The starting design was a 63-residue helical minibinder set against a bacterial mRNA interferase, an enzyme that cuts messenger RNA. All structures and binding outcomes described here came from computation, not from measurement.

The target's sequence was: MERGEIWLVSLDPTAGHEQQGTRPVLIVTPAAFNRVTRLPVVVPVTSGGNFARTAGFAVSLDGAGIRTTGVVRCDQPRTIDMKARGGKRLERVPEAIMDDVLGRLATILT

The starting binder's sequence was: QEIAEIMYLARLLRYLYRKAKEGGGDELEDVKELMRQAKPDKRYRKFIEEVMKELEEEEEEEQ

A model of the two together, with the target as the first chain:
């Protein structure tokens, strides 16, 4: 698991009170951290429906030249157990997208 | 380079802890486990300990 990878994973807790199910997530923590902890920090990728409300923290994947589409929700970082949730790697985002995500995430990490 | 990354991670962990504390116990336990797994590593230990000290001081001030 490396920073910049998109993985497909279930985000539902065992209680399942969000009906999101399986969705793409972007890993924002470096490989060395992920290897030590086994608990990467990720941000979800959602459909564009929330884009207007969260434009300051949303990074669009549309037009980035990758297969995954939607917006990266930089305001919703969380840690997950990728192995326990059966996550599968899809692809890697371009460096420019990763830099933008990290910059927006940094604005909320004060 | 490495220092900037470690500072970023410390801020990320602090943010996740505060958010989980307000949002519910299950998420808080996930964040605590993340910090516990990272703390033995020399690269992260000092910053994890600083984050833990800061969070403990905040809890004392809220009383």
């Amino acid at each position: 698991m490396e920073r910049g990878e998109i993985w497909l994973v279930s985000l539902d807790p065992t209680a399942g009170h969000e009906q999101q199910g399986t969705r793409p997530v972007l890993i924002v923590t470096p490989a060395a951290f992920n290897r030590v902890t086994r608990l990467p920090v990720v941000v979800p990728v959602t459909s564009g429906g929330n884009f207007a409300r969260t434009a300051g923290f949303a990074v669009s994947l549309d037009g980035a030249g990758i297969r995954t589409t939607g917006v990266v929700r930089c305001d919703q970082p969380r840690t997950i157990d990728m192995k326990a949730r059966g996550g599968k790697r899809l692809e890697r985002v371009p460096e420019a997208i990763m830099d933008d995500v990290l910059g927006r995430l940094a604005t909320i990490l004060t | 380079q490495e220092i900037a990354e470690i500072m970023y991670l410390a801020r990320l962990l602090r943010y996740l802890y505060r958010k989980a504390k307000e949002g519910g116990g299950d998420e808080l336990e996930d964040v605590k486990e993340l910090m516990r797994q990272a703390k033995p590593d020399k690269r992260y230990r000092k910053f994890i300990e600083e984050v833990m000290k800061e969070l403990e001081e905040e809890e004392e001030e809220e009383q």

The binder's first helix laid Tyr8, Leu9, Leu12, Tyr15 and Leu16 across a largely nonpolar surface that included the target's Pro30, Phe33, Val41, Pro77, Leu102, Ile108 and Leu109. At the edges, binder Glu5 formed a salt bridge with target Arg3, and binder Arg14 hydrogen-bonded to the backbone of target Thr110. The second helix brought Glu33, Leu34 and Gln37 against the target's Phe33, Thr37 and Leu39. Further along, binder Asp41 touched target Val36, and Tyr44, in the third helix, lay against target Phe33 and hydrogen-bonded to its backbone.

Each design made replacements in the incumbent, the best binder up to that point, and was compared with it.

## Design 1: E27Q

Glu27, in the binder's second helix, had no lasting contact with the target. Scoring E27Q suggested better predicted binding, and this design became the incumbent.

Gln27 only grazed the target's Arg78 and Thr79. Elsewhere, binder Arg11 gained a hydrogen bond to the backbone of target Ala106, while Leu9 lost contact with target Thr29. Glutamine keeps glutamate's shape without its charge, so it may have been easier to hold beside this loop, although such faint contact explains little.

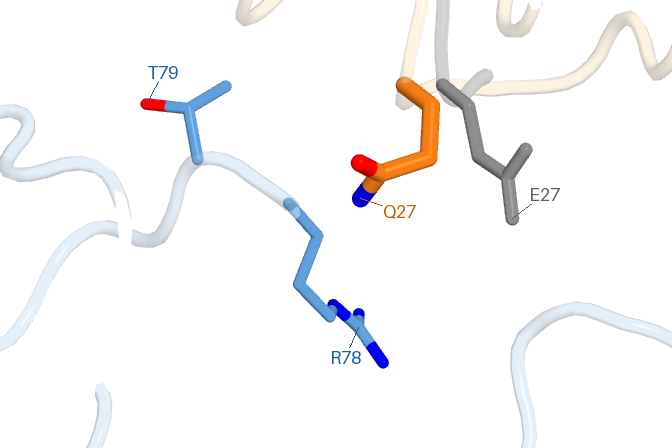
E27Q beside target Arg78 and Thr79, with the old side chain in gray, the new one in orange and the target's residues in blue. Only one of the repeated predictions is pictured each time, with dashes for its possible hydrogen bonds; the text follows the consensus of the predictions, so the two can differ.

## Design 2: R11W and L16M

In the first helix, Arg11 bonded to the backbone of target Ala106 and leaned on Leu109, while Leu16 rested on target Val41 and Pro77. For R11W with L16M, predicted binding was far lower, and the incumbent stood.

The binder could not be placed reliably. Tryptophan is bulky and uncharged, and methionine is more flexible than leucine; either might have disturbed the helix's fit.

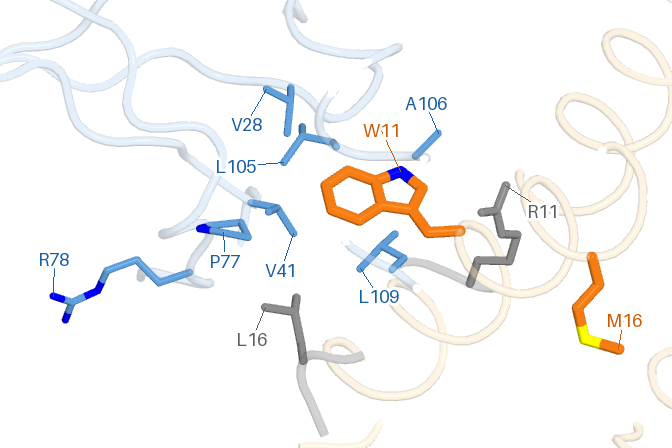
R11W and L16M near target Val41, Pro77, Ala106 and Leu109.

## Design 3: Y8F and L16W

Tyr8 lay against the target's Leu102, Ala106 and Leu109 and hydrogen-bonded to the Leu102 backbone. Leu16 still covered target Val41 and Pro77. Relative to the incumbent, predicted binding deteriorated sharply with Y8F and L16W, and neither was kept.

No dependable arrangement of the complex emerged. Phenylalanine lacks tyrosine's hydrogen-bonding hydroxyl, and tryptophan may have overfilled leucine's space, but their effects could not be separated.

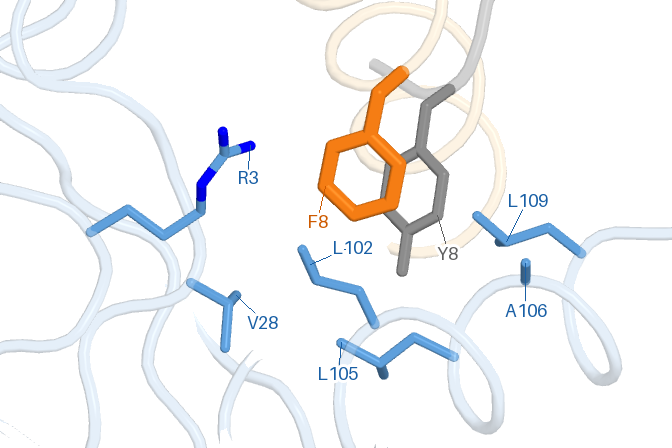
Y8F among target Leu102, Leu105, Ala106 and Leu109.

## Design 4: Y15R and L34M

Tyr15, in the first helix, covered the target's Pro77, Ile108 and Leu109. Leu34, in the second, met the target's Phe33, Thr37, Leu39 and Thr79. As far as predicted binding went, Y15R with L34M was severely detrimental, and the pair was dropped.

The binder's position was again uncertain. Arginine brought charge to a nonpolar patch, a plausible cost, though methionine may also have filled leucine's niche poorly.

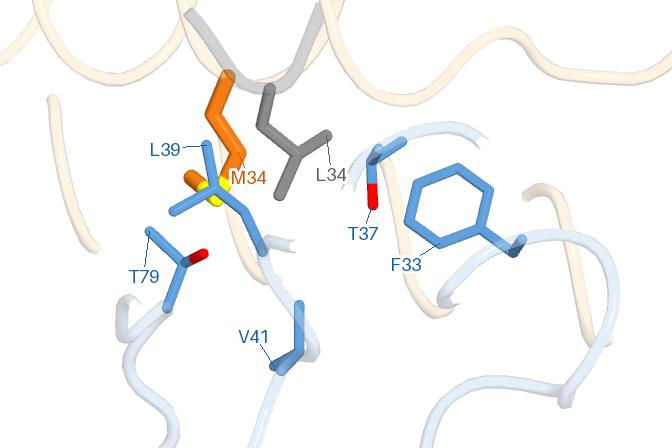
L34M, laid onto the earlier design's pose, near target Phe33, Thr37, Leu39 and Thr79.

## Design 5: Y8W

Tyr8 contributed ring contacts with target Leu102, Ala106 and Leu109, along with its bond to the Leu102 backbone. With Y8W in place, predicted binding stayed about level, and the incumbent kept tyrosine.

Trp8 touched the target's Val28, Leu102 and Leu109 but made no backbone bond. Binder Arg11 also lost its bond to target Ala106, and Leu13 its contact with target Phe33. In this setting, the broader ring may have roughly offset those losses.

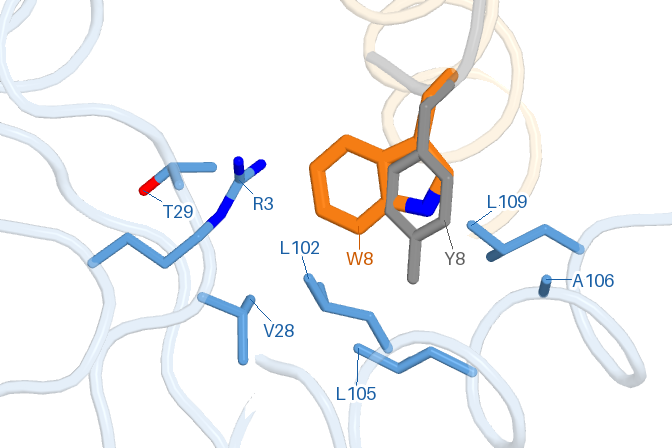
Y8W among target Val28, Leu102, Ala106 and Leu109.

## Design 6: R11V and Q27W

Arg11 reached the target's Ala106 backbone and Leu109, while Gln27 merely brushed target Arg78 and Thr79. Scoring R11V with Q27W suggested much poorer predicted binding, so the incumbent remained.

There was no trustworthy pose to inspect. Valine lacks arginine's reach and suits helices less well, while tryptophan may have crowded the target's loop.

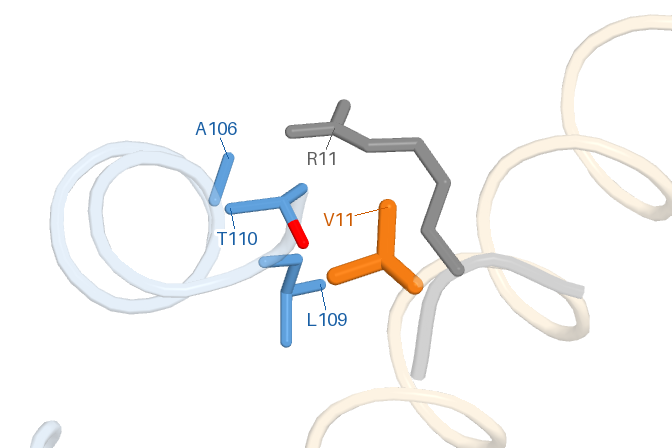
R11V, laid onto the earlier design's pose, near target Ala106, Leu109 and Thr110.

## Design 7: L16F and R43A

Leu16 sat on target Val41 and Pro77, and Arg43, in a binder loop, lay near the similarly charged target Arg35. For L16F with R43A, computed binding was much lower, and both were discarded.

The model found no convincing placement. Removing a repulsion should help in principle, so suspicion fell on the rigid ring at position 16, as with the earlier tryptophan. Neither replacement was tested alone, however.

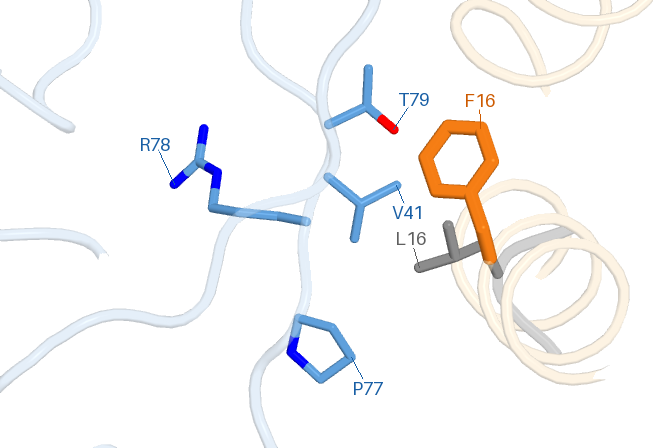
L16F near target Val41, Pro77, Arg78 and Thr79.

## Design 8: G24D and Q37R

Gly24, in a binder loop, made no regular contact, while Gln37, in the second helix, touched target Thr37. Relative to the incumbent, predicted binding improved with G24D and Q37R, and both were carried forward.

Asp24 stayed clear of the target. Arg37 kept the Thr37 contact, added a hydrogen bond to that residue's backbone and reached target Leu39. Arginine's long stem and hydrogen-bonding tip offered a likely explanation, though Asp24 could have contributed indirectly.

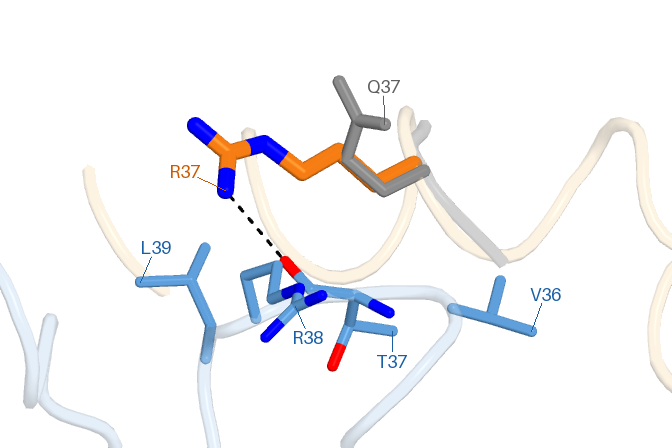
Q37R beside target Val36, Thr37, Arg38 and Leu39.

## Design 9: Y8L and L34F

Tyr8 held the target's Leu102, Ala106 and Leu109, and Leu34 nestled among target Phe33, Thr37, Leu39 and Thr79. For predicted binding, Y8L with L34F proved strongly detrimental, and the incumbent was retained.

Leu8 only skimmed target Arg3, Leu102 and Leu109, without the backbone bond. Phe34 kept target Phe33 and Leu39 but exchanged the threonines for Val41. Other contacts shifted too: binder Tyr15 bonded to the backbone of target Asp75, while Leu12, Leu13 and Arg37 lost target Leu105, Phe33 and Leu39, respectively. Shrinking one anchor while enlarging another may have unseated the helices.

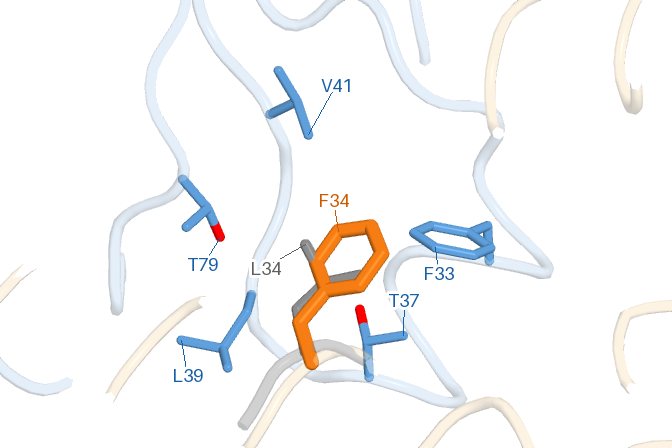
L34F among target Phe33, Thr37, Leu39, Val41 and Thr79.

## Design 10: L13P and R18K

In the first helix, Leu13 touched target Phe33, whereas Arg18 had no consistent partner. With L13P and R18K in place, predicted binding fell, and neither was adopted.

Neither new residue engaged the target. Binder Glu5 lost target Pro30, and Tyr8 and Arg11 lost their bonds to the target's backbone. Proline interrupts a helix's own hydrogen bonding, so distortion seemed a likelier cause than the conservative lysine replacement.

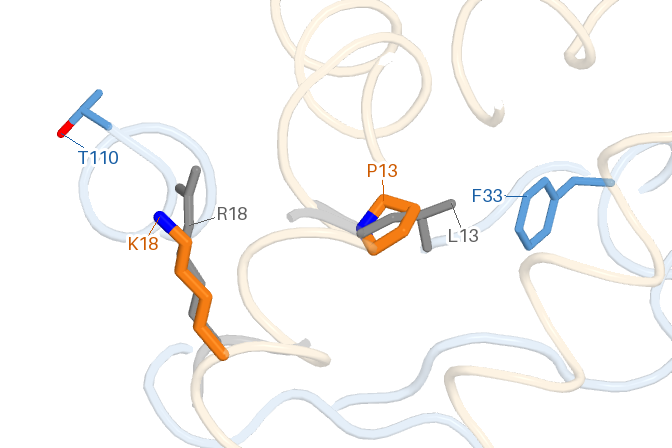
L13P and R18K with target Phe33 and Thr110.

## Design 11: Y44R

Tyr44 lay against target Phe33 and hydrogen-bonded to its backbone. Scoring Y44R suggested far poorer predicted binding, and tyrosine stayed.

Arg44 made no lasting contact. Binder Ala38 picked up target Phe33, but Leu13 lost it, Asp41 left target Val36, and Arg11 lost its bond to target Ala106. This lone replacement suggested that tyrosine's rigid ring and hydroxyl secured this end of the interface in a way a flexible, charged chain could not.

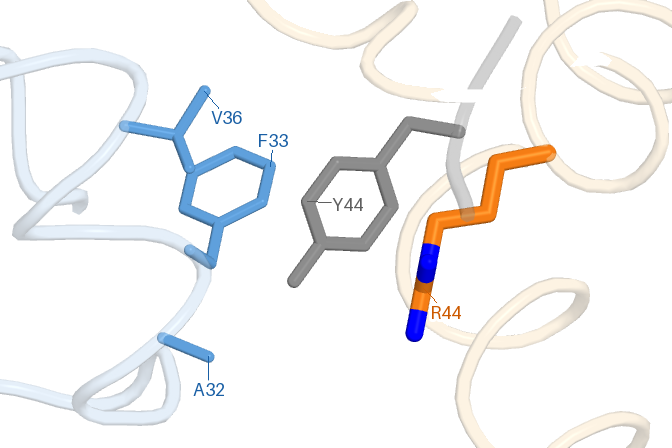
Y44R near target Ala32, Phe33 and Val36.

## Design 12: L12V

Leu12, in the middle of the first helix, contacted the target's Val41, Leu105 and Leu109. For L12V, predicted binding was lower, so leucine was retained.

Val12 kept Val41 and Leu109 but no longer reached Leu105, although binder Leu9 regained target Thr29. Being nonpolar was apparently not enough: valine is a carbon shorter and probably left this pocket underfilled.

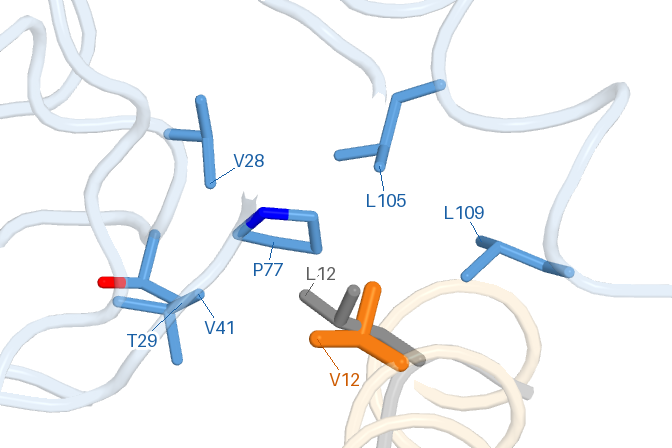
L12V among target Val41, Pro77, Leu105 and Leu109.

## Design 13: L9Q and L16K

Leu9 rested on target Pro30 and Phe33, and Leu16 on target Val41 and Pro77. Against the incumbent, predicted binding deteriorated greatly with L9Q and L16K, and both were set aside.

No reliable complex was predicted. Both replacements put polar groups on the helix's nonpolar face, where shedding water was probably costly. Position 16 had now fared badly with flexible, bulky and charged residues, though always alongside another change.

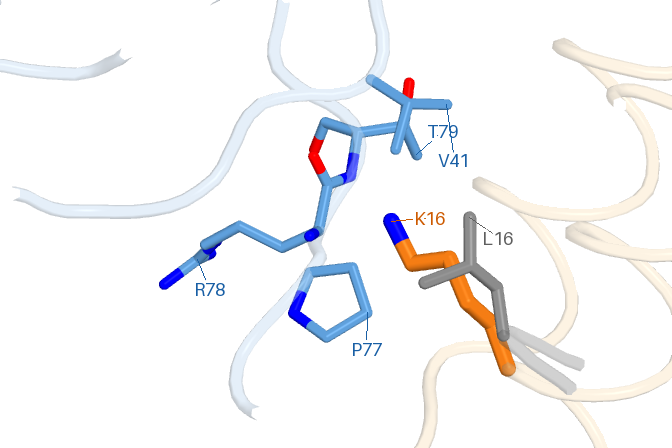
L16K, laid onto the earlier design's pose, near target Val41, Pro77 and Arg78.

## Design 14: P40G and E61A

Neither Pro40, at the end of the second helix, nor Glu61, in the third, had a steady contact with the target. As far as predicted binding went, P40G with E61A was beneficial, and this became the incumbent.

The new residues also stayed off the target. Binder Leu9 gained target Thr29 and Ala38 gained target Phe33, while Arg11 lost its bond to target Ala106, which was evidently dispensable. Glycine may have let the helix end relax, but the contacts did not reveal which replacement mattered.

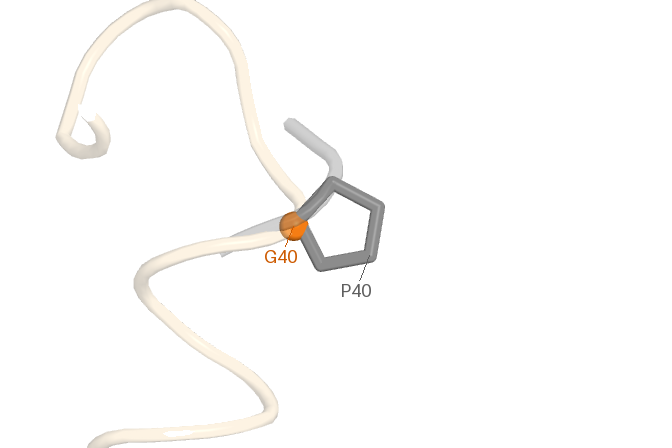
P40G, with no target residue close enough to be drawn.

## Design 15: Y15L and V31I

Tyr15 spanned target Pro77, Ile108 and Leu109, while Val31, in the second helix, scarcely met target Thr79. With Y15L and V31I in place, predicted binding fell, and the incumbent held.

Leu15 no longer reached Pro77, and Ile31 pressed on Thr79. Binder Arg37 lost target Leu39, and Ala38 lost target Phe33. Either the smaller residue at 15 or the larger one at 31 could have been responsible.

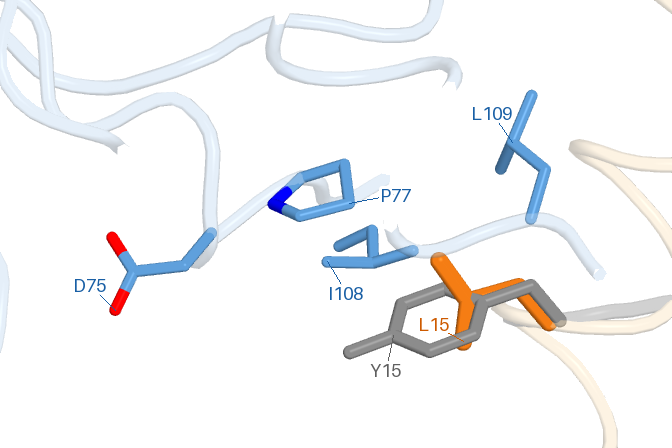
Y15L near target Asp75, Pro77, Ile108 and Leu109.

## Design 16: Y8W

In the current incumbent, Tyr8 still touched target Leu102, Ala106 and Leu109 and bonded to the Leu102 backbone. Scoring Y8W here suggested much poorer predicted binding, and it was rejected.

Trp8 contacted target Leu102, Leu105 and Leu109 without that bond, and binder Leu12 lost Leu105, perhaps displaced by the larger ring. The bond had also vanished in design 5 at no clear cost, so its loss alone was an insufficient explanation. Tolerance for tryptophan seemed to depend on the rest of the binder.

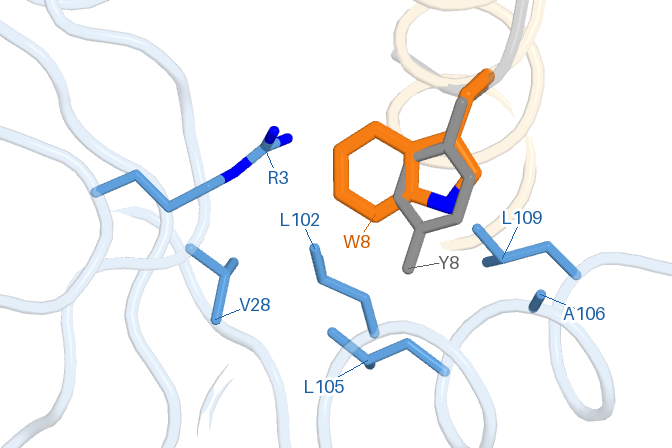
Y8W among target Leu102, Leu105, Ala106 and Leu109.

## Design 17: R11I and R18N

Arg11 now simply leaned on target Leu109, and Arg18 lightly brushed target Thr110. For R11I with R18N, predicted binding was far lower, and both arginines stayed.

Ile11 kept Leu109, while Asn18 had no steady partner. So small a change in contacts did not explain the drop. Losing positive charge near the target's C-terminus, or weakening the helix, might have contributed.

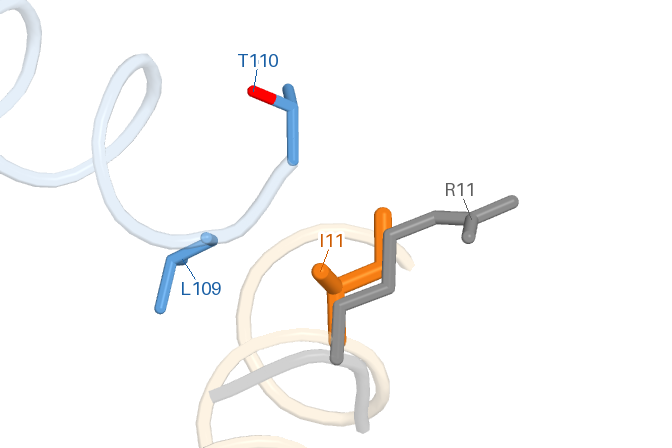
R11I near target Leu109 and Thr110.

## Design 18: V31I

Val31 made only glancing contact with target Thr79. Relative to the incumbent, predicted binding deteriorated with V31I, and valine was kept.

Ile31 likewise only grazed Thr79, but binder Arg37 again lost target Leu39 and Ala38 lost target Phe33. The extra carbon may have nudged the second helix. Because V31I alone reproduced these losses, the decline in design 15 could not be pinned on Y15L.

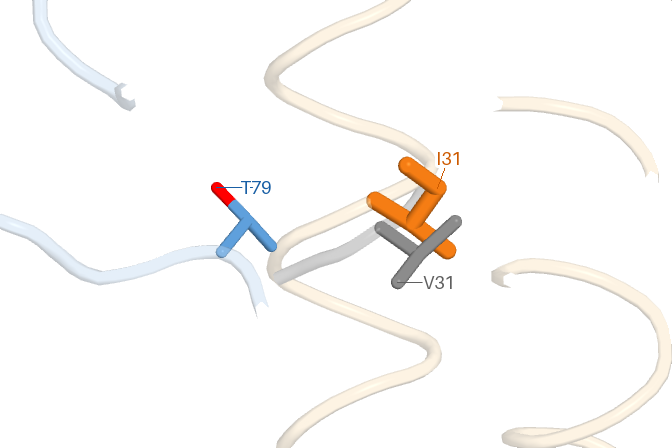
V31I beside target Thr79.

## The best design and what the target wants

Design 14 was the best overall, carrying G24D, E27Q, Q37R, P40G and E61A. Its predicted binding was far better than the starting design's, and its interface was modelled with confidence. Gln27 now lay against target Arg78 and hydrogen-bonded to the Thr79 backbone.

Its sequence was: QEIAEIMYLARLLRYLYRKAKEGDGDQLEDVKELMRRAKGDKRYRKFIEEVMKELEEEEEAEQ

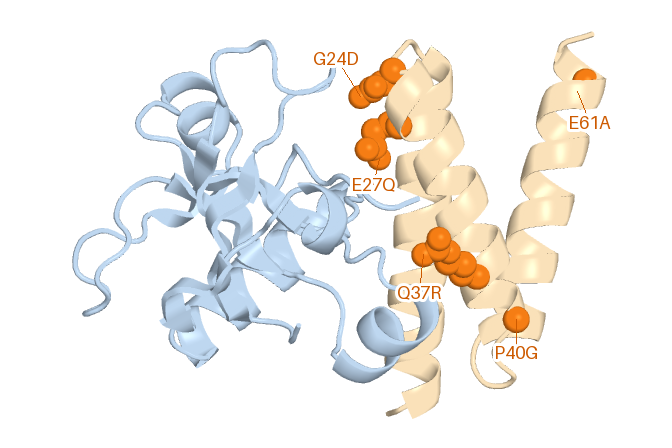
The whole final complex, with the target in pale blue, the binder in pale orange and side chains that differ from the start as orange spheres.

The predictions favored a closely fitted nonpolar core. The clearest evidence supported binder Leu12, long enough to reach target Leu105, and Tyr44, presenting a ring and a hydrogen bond to target Phe33. Tyrosine was the safest choice at position 8, against target Leu102 and Leu109. Paired replacements gave weaker support for leucines at 9, 13 and 34 around target Phe33, and for Tyr15 and Leu16 over target Pro77.

At the rim, the predictions favored glutamine over glutamate at 27 and, less certainly, arginine at 37, both bonding to the target's backbone. Arg11 and Arg18 seemed worth keeping, while the contacts of Glu5 and Arg14 persisted untested. The changes to avoid were polar or charged residues in the core, proline within the first helix, a shorter side chain at 12, and added bulk at 31 and probably 16.